Nanobody variants against ribosomal protein bS6

The target was small ribosomal subunit protein bS6 from Bacillales Family X. Incertae Sedis.

Target sequence: MRRYEVLFILRPDLGEEAVAEHRERLQEIIRAQGGEIEKVEDMGKRRLAYEIKKFREGIYTVIYFRGTPQTVKEVERVLGITEAIIRHLVVKHDDDAA

Starting nanobody, numbered sequentially along the chain: EVQLVESGGGVVQPGGSLRLSCAASGFIFSRYSMYWYRQAAGIERELIAAIEPGGRTYYVDSVKGRFTISRDNSENTMYLQMNSLRAEDTGLYYCARPRRLNLFAVDPADDGGSWGQGTLVTVSS

The predicted pose of the binder on its target:
Amino acid sequence: MRRYEVLFILRPDLGEEAVAEHRERLQEIIRAQGGEIEKVEDMGKRRLAYEIKKFREGIYTVIYFRGTPQTVKEVERVLGITEAIIRHLVVKHDDDAA
Amino acid sequence: EVQLVESGGGVVQPGGSLRLSCAASGFIFSRYSMYWYRQAAGIERELIAAIEPGGRTYYVDSVKGRFTISRDNSENTMYLQMNSLRAEDTGLYYCARPRRLNLFAVDPADDGGSWGQGTLVTVSS
Repeated sequence: MRRYEVLFILRPDLGEEAVAEHRERLQEIIRAQGGEIEKVEDMGKRRLAYEIKKFREGIYTVIYFRGTPQTVKEVERVLGITEAIIRHLVVKHDDDAA
Repeated sequence: EVQLVESGGGVVQPGGSLRLSCAASGFIFSRYSMYWYRQAAGIERELIAAIEPGGRTYYVDSVKGRFTISRDNSENTMYLQMNSLRAEDTGLYYCARPRRLNLFAVDPADDGGSWGQGTLVTVSS
């Protein structure tokens, strides 16, 4: 298994409960695909450097996890079809070489 | 420590071209989104172009078709090729990096990003 980070940005108009639900759902998806959650970072609402889907702000979450390419494939699939998520990025860590 | 050093600014006539460089050190350049901002007199800094680690680029409408952002990960350098320059392109041009490698699209001014000192571009007859 390898280390990954996933950043996802939620619409700024979601309430705290909806934000928490999206964060928990992604963690369950990671676990269901054989992954292991290392850390969840709530970065809160941030101003975007450029508009994304006409929003100028977004609610940022970073999840650090261990997983496989299959774990990442499902995470990217779910993030890509979730309307409330305006942008995402999965970063693979080879930081043992850093 | 993170260092960003812009170069390539100068005085040019309207319609001319300049190529700006941003030399980076102190971090794994290939993993970060990189941005060009400019600041004209009396105006807040504005994003003009961005480039992600995977090569996706963004431009504001006022520079689309005239400016090209690029990067050379082997030289730890980002570039901005500026063609068909206009008087309104005059300003101080900054390169910037988000605070952390996974914070693309975050406004560096809002989240403690890293900035260079800027290079001045003057477009005048």

Every structure and every verdict on binding here came from computation, not measurement.

In the first round, introducing P53I/D110S into the starting nanobody produced a predicted gain in binding. In CDR2, proline had made no steady contact, whereas isoleucine packed against target L89. In CDR3, D110 had only grazed target R46 and R47, and serine still grazed R47. The new hydrophobic contact seemed the likelier cause, though neither change was tried alone. Both were carried into the parent sequence, the best design so far.

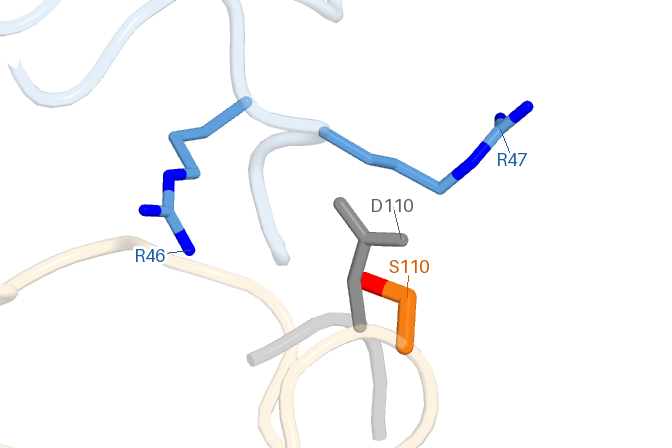
D110S beside target R46 and R47, with the old side chain in gray, the new one in orange and target residues in blue. Each close-up shows one of several predicted models, with close polar atoms joined by dashes; the description keeps to bonds found in a majority of the models.

Had Y35G/R100Y been adopted, the target was expected to be held far more weakly. Binder Y35 had rested on target A49, while R100 had formed a salt bridge with target E41, packed on M43 and hydrogen-bonded to Y64. Glycine has no side chain and tyrosine no positive charge, so either loss could have mattered, but the variant could not be placed reliably on the target.

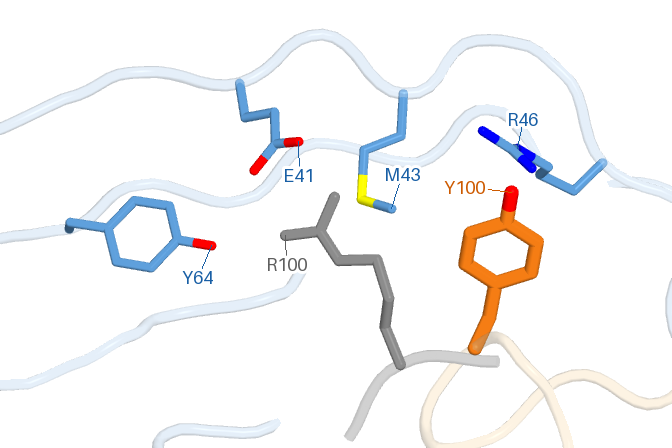
R100Y, laid onto the earlier design's pose, with target E41, M43, R46 and Y64.

For R31V/R99Q, predicted affinity stayed about level with the parent sequence. Binder R31 had only brushed target V91 and H93, and R99 had sat near the like charge of target R46. Neither replacement made a steady contact. Removing a possible repulsion brought no net benefit in this pairing, and the changes were not kept.

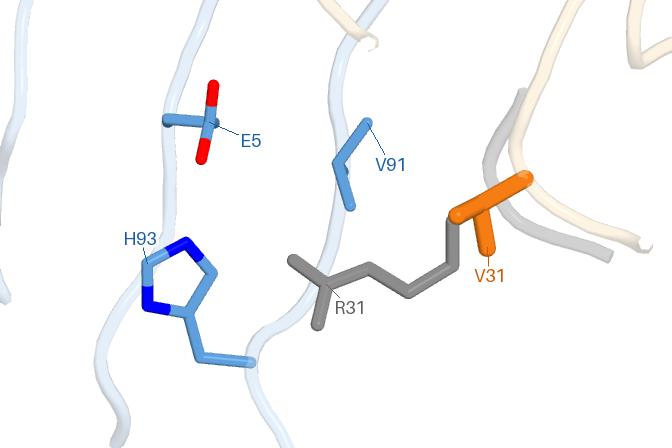
R31V with target E5, V91 and H93.

The R31M/D107S variant's computed affinity sank below that of the parent sequence. Methionine at 31 remained peripheral, just reaching target V91. Binder D107 had shared a backbone hydrogen bond with target R47 and packed on R47 and A49, but serine kept only a glancing contact with R47. Binder V106 and D111 also lost their packing on target R46. I suspected that aspartate helped seat the loop beside these arginines, although the pair did not isolate it.

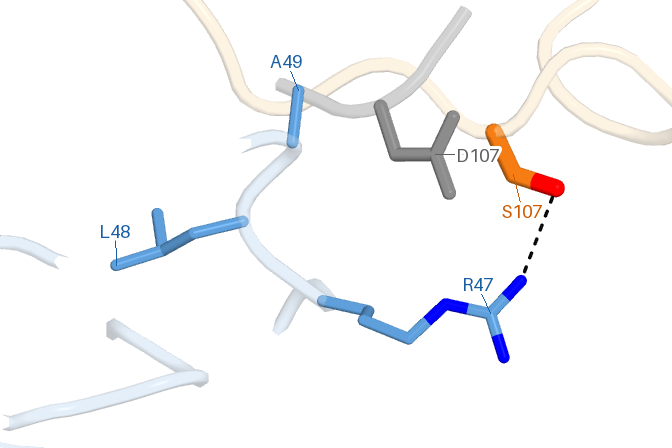
D107S with target R47, L48 and A49.

Introduced alone into the parent sequence, F104S produced a loss in predicted binding. The phenylalanine had packed against target L7, I9, R87, H88 and L89. Serine preserved the backbone hydrogen bond to target Y60 but gave up all that packing, which plausibly accounted for the loss in this background. The parent sequence stood.

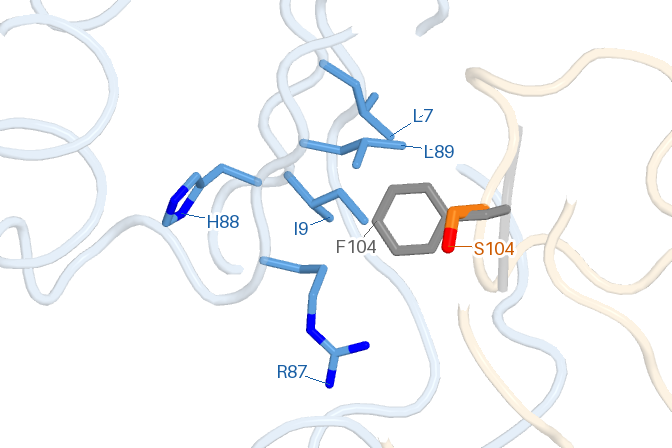
F104S with target L7, I9, R87, H88 and L89.

With E52V, the model had the target held more weakly, and the change was dropped. This CDR2 glutamate had hydrogen-bonded to target Y50 and formed a salt bridge with target R87. Valine can do neither, a reasonable explanation, though there was no trustworthy pose in which to check it.

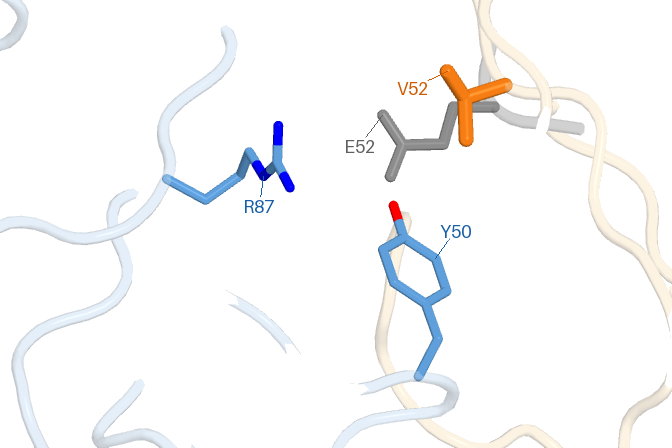
E52V with target Y50 and R87.

For R99S/F104S, predicted affinity rose far above the parent sequence, and both changes were kept. S99 made no steady contact but removed the positive charge near target R46. S104 again gave up the aromatic packing and kept its backbone bond to target Y60, but this time it also hydrogen-bonded to target R87. Since F104S alone had lost ground, R99S made the difference in that setting. Charge relief seemed an incomplete explanation, because R31V/R99Q had been neutral. Perhaps the two serines together let the loop settle differently.

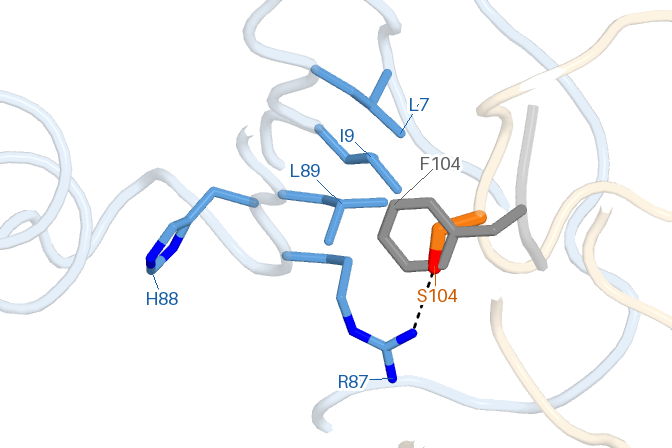
F104S, made together with R99S, beside target L7, I9, R87, H88 and L89.

The L103F/A105P variant's modelled affinity fell far below the new parent sequence. Binder L103 had packed on target M43 and Y60, and phenylalanine exchanged Y60 for R46. Proline retained alanine's backbone bond to target A49 and its packing on Y50, and added I52. However, binder S104 lost its hydrogen bonds to both target Y60 and R87, suggesting that bulkier, stiffer neighbours had disturbed it.

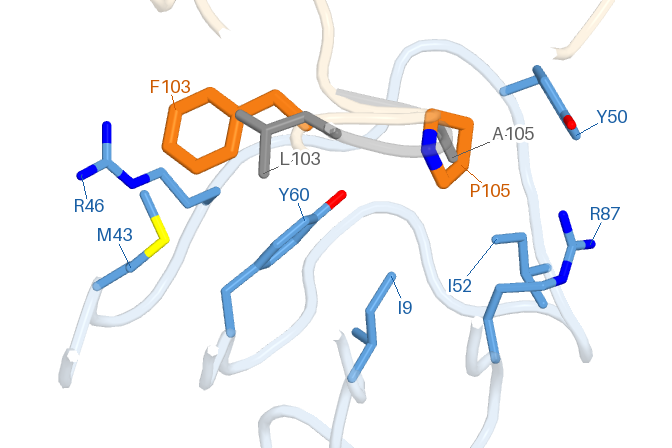
A105P and L103F with target I9, M43, R46, Y50, I52, Y60 and R87.

Putting Y58M/A105D into the parent sequence produced a large predicted loss, with no dependable pose. Both original residues had leaned on target Y50, and A105 had also paired its backbone with target A49. A carboxylate in those largely hydrophobic surroundings would probably be costly, but this round could not separate that from the loss of the tyrosine.

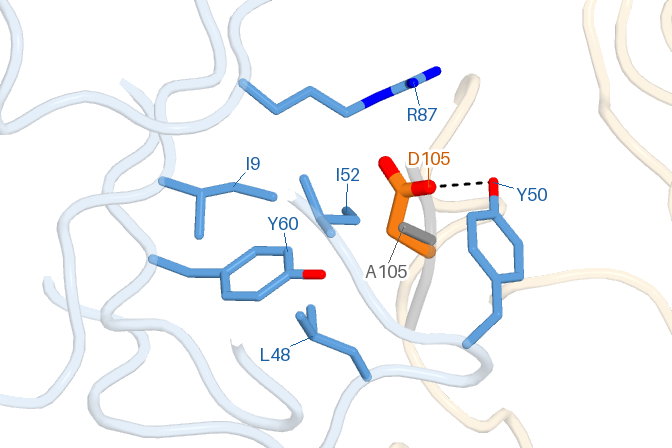
A105D with target I9, L48, Y50, I52, Y60 and R87.

Adopting I53V/D107F would have meant a far weaker predicted hold on the target. The shorter valine no longer reached target L89. Phenylalanine at 107 abandoned the backbone bond to target R47 and packed instead on M43, R46 and Y60, and the pose shifted. New contacts appeared, including a salt bridge from binder R31 to target D94, but binder S104 and A105 lost their hydrogen bonds. The rearranged interface apparently did not repay those losses.

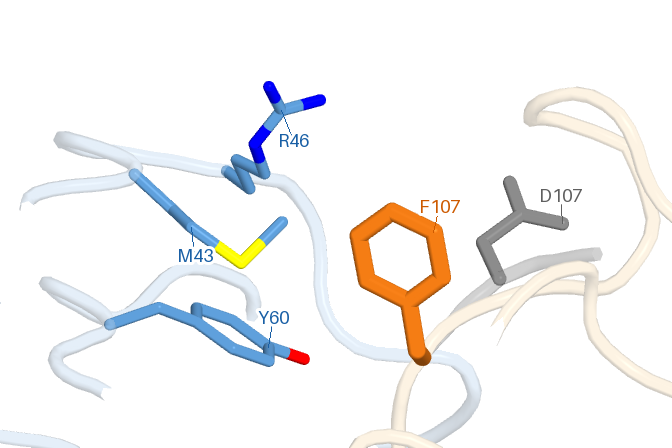
D107F, with the old binder laid onto the new pose, beside target M43, R46 and Y60.

For L101K, computed affinity rose, and the lysine joined the parent sequence. Neither side chain made a steady contact with the target. Elsewhere, binder S110 gained packing on target R47 while V106 lost it on target R46. These small shifts did not really explain the gain.

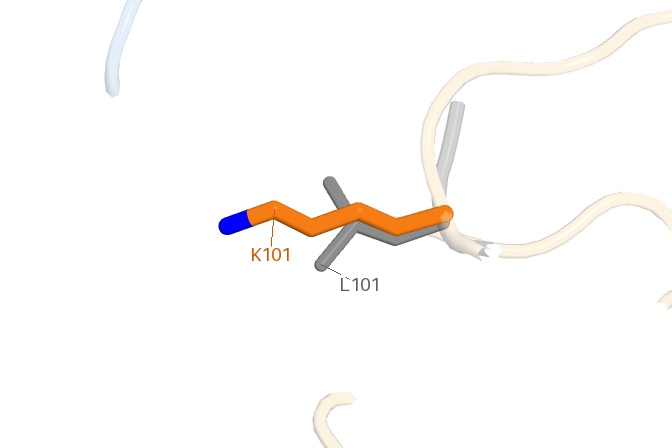
L101K, with no target residue close enough to be drawn.

The Y58N variant's affinity was predicted to stay about level with the parent sequence. Asparagine packed against target Y50 as tyrosine had, so the aromatic ring appeared dispensable. That pointed toward A105D as the trouble in Y58M/A105D, without proving it. The parent sequence kept its tyrosine.

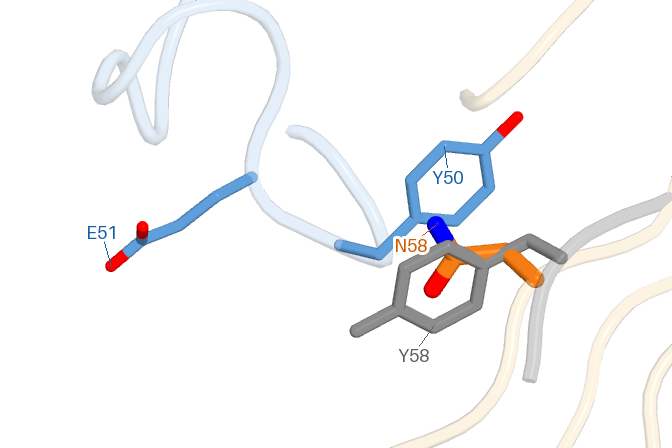
Y58N with target Y50 and E51.

Introducing N102M/V106M produced a loss in modelled binding. Binder N102 had hydrogen-bonded to target E5 and packed on E5 and V91. Methionine kept the packing and added target L89, but gave up the hydrogen bond. M106 preserved valine's contacts with target Y60 and also reached R46, and binder K101 gained a salt bridge to target E5. The lost polar bond may have outweighed these additions, though either methionine could have been responsible.

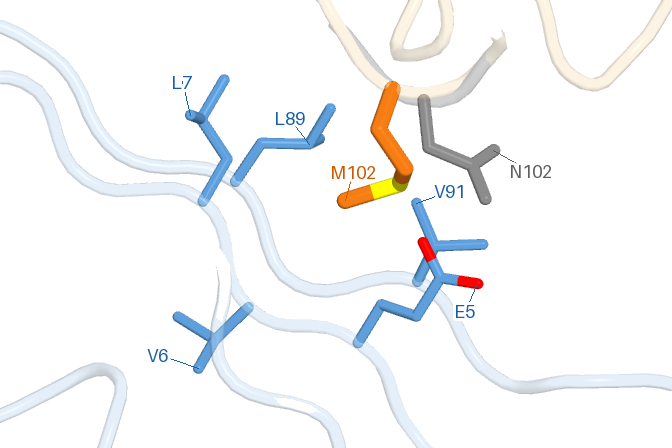
N102M with target E5, V6, L7, L89 and V91.

Had L103V been adopted, the target was expected to be held about equally tightly. Valine rested on target M43 just as leucine had, suggesting that a smaller aliphatic side chain was enough for this contact. Leucine stayed.

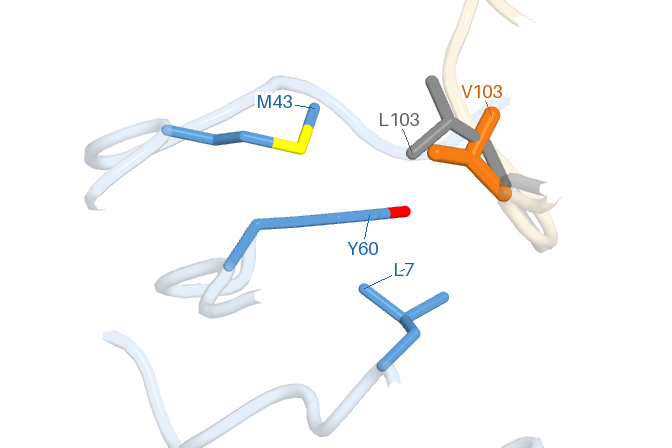
L103V with target L7, M43 and Y60.

For S104F/V106T, predicted affinity fell relative to the parent sequence. Phenylalanine recovered its packing on target L7, I9, R87, H88 and L89, at the price of serine's hydrogen bond to R87. Threonine lay against target R46 and Y60 but lacked valine's backbone bond to Y60. Restoring the ring was therefore not enough to carry this pair, and the blame could not be divided between the two changes.

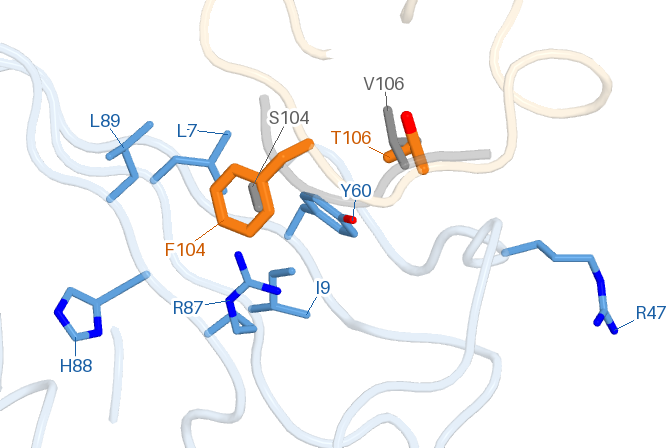
S104F and V106T with target L7, I9, R47, Y60, R87, H88 and L89.

The A105P variant's computed affinity dropped below the parent sequence. Proline kept the contacts with target A49 and Y50, added packing on I52 and made its own backbone bond to Y60. Meanwhile, binder S104 and V106 both lost their backbone bonds to target Y60, and S104 lost its bond to target R87. S104 had suffered likewise in L103F/A105P, so I inferred that proline distorted the neighbouring backbone.

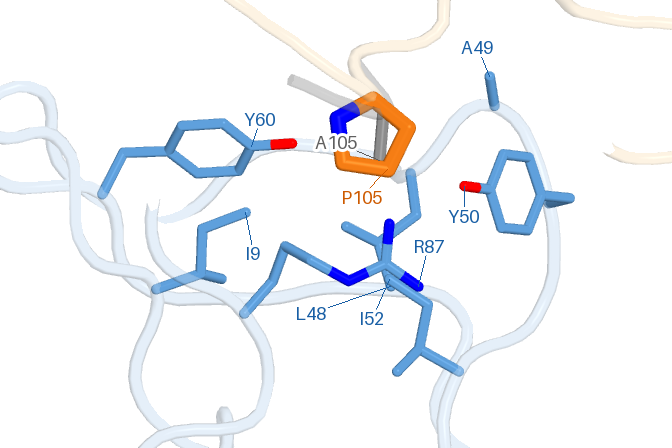
A105P with target I9, L48, A49, Y50, I52, Y60 and R87.

The best design of the series was P53I/R99S/L101K/F104S/D110S, which ranked far above the start in predicted binding and had a confidently modelled interface.

Its sequence: EVQLVESGGGVVQPGGSLRLSCAASGFIFSRYSMYWYRQAAGIERELIAAIEIGGRTYYVDSVKGRFTISRDNSENTMYLQMNSLRAEDTGLYYCARPSRKNLSAVDPASDGGSWGQGTLVTVSS

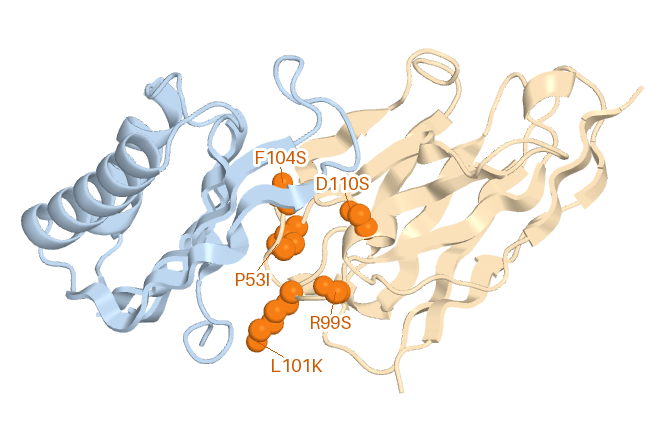
The whole final complex, with the target in pale blue, the binder in pale orange and the side chains that differ from the start as orange spheres.

Above all, the predictions favored a CDR3 whose backbone could bond to the target: binder S104 and V106 to target Y60, A105 to target A49, and D107 to target R47. That went with alanine at 105, valine at 106, aspartate at 107, and serine at 104 provided that 99 was also serine. Around this stretch they favored complementary polar side chains, with binder E52, D107 and D111 facing target R87, R47 and R46, and binder R100 and N102 facing target E41 and E5. Packing came from binder Y35 and L47 on target A49, I53 on target L89, and leucine or valine at 103 on target M43. Binder position 58 accepted tyrosine or asparagine against target Y50, and lysine was preferred to leucine at 101 for no evident structural reason.

The predictions disfavored proline at 105 and valine in place of the glutamate at 52, along with paired changes that removed Y35 and R100, replaced N102 or D107, or put a charge at 105. Extra packing repeatedly failed to improve predicted binding when it came at the expense of the loop's hydrogen bonds to the target.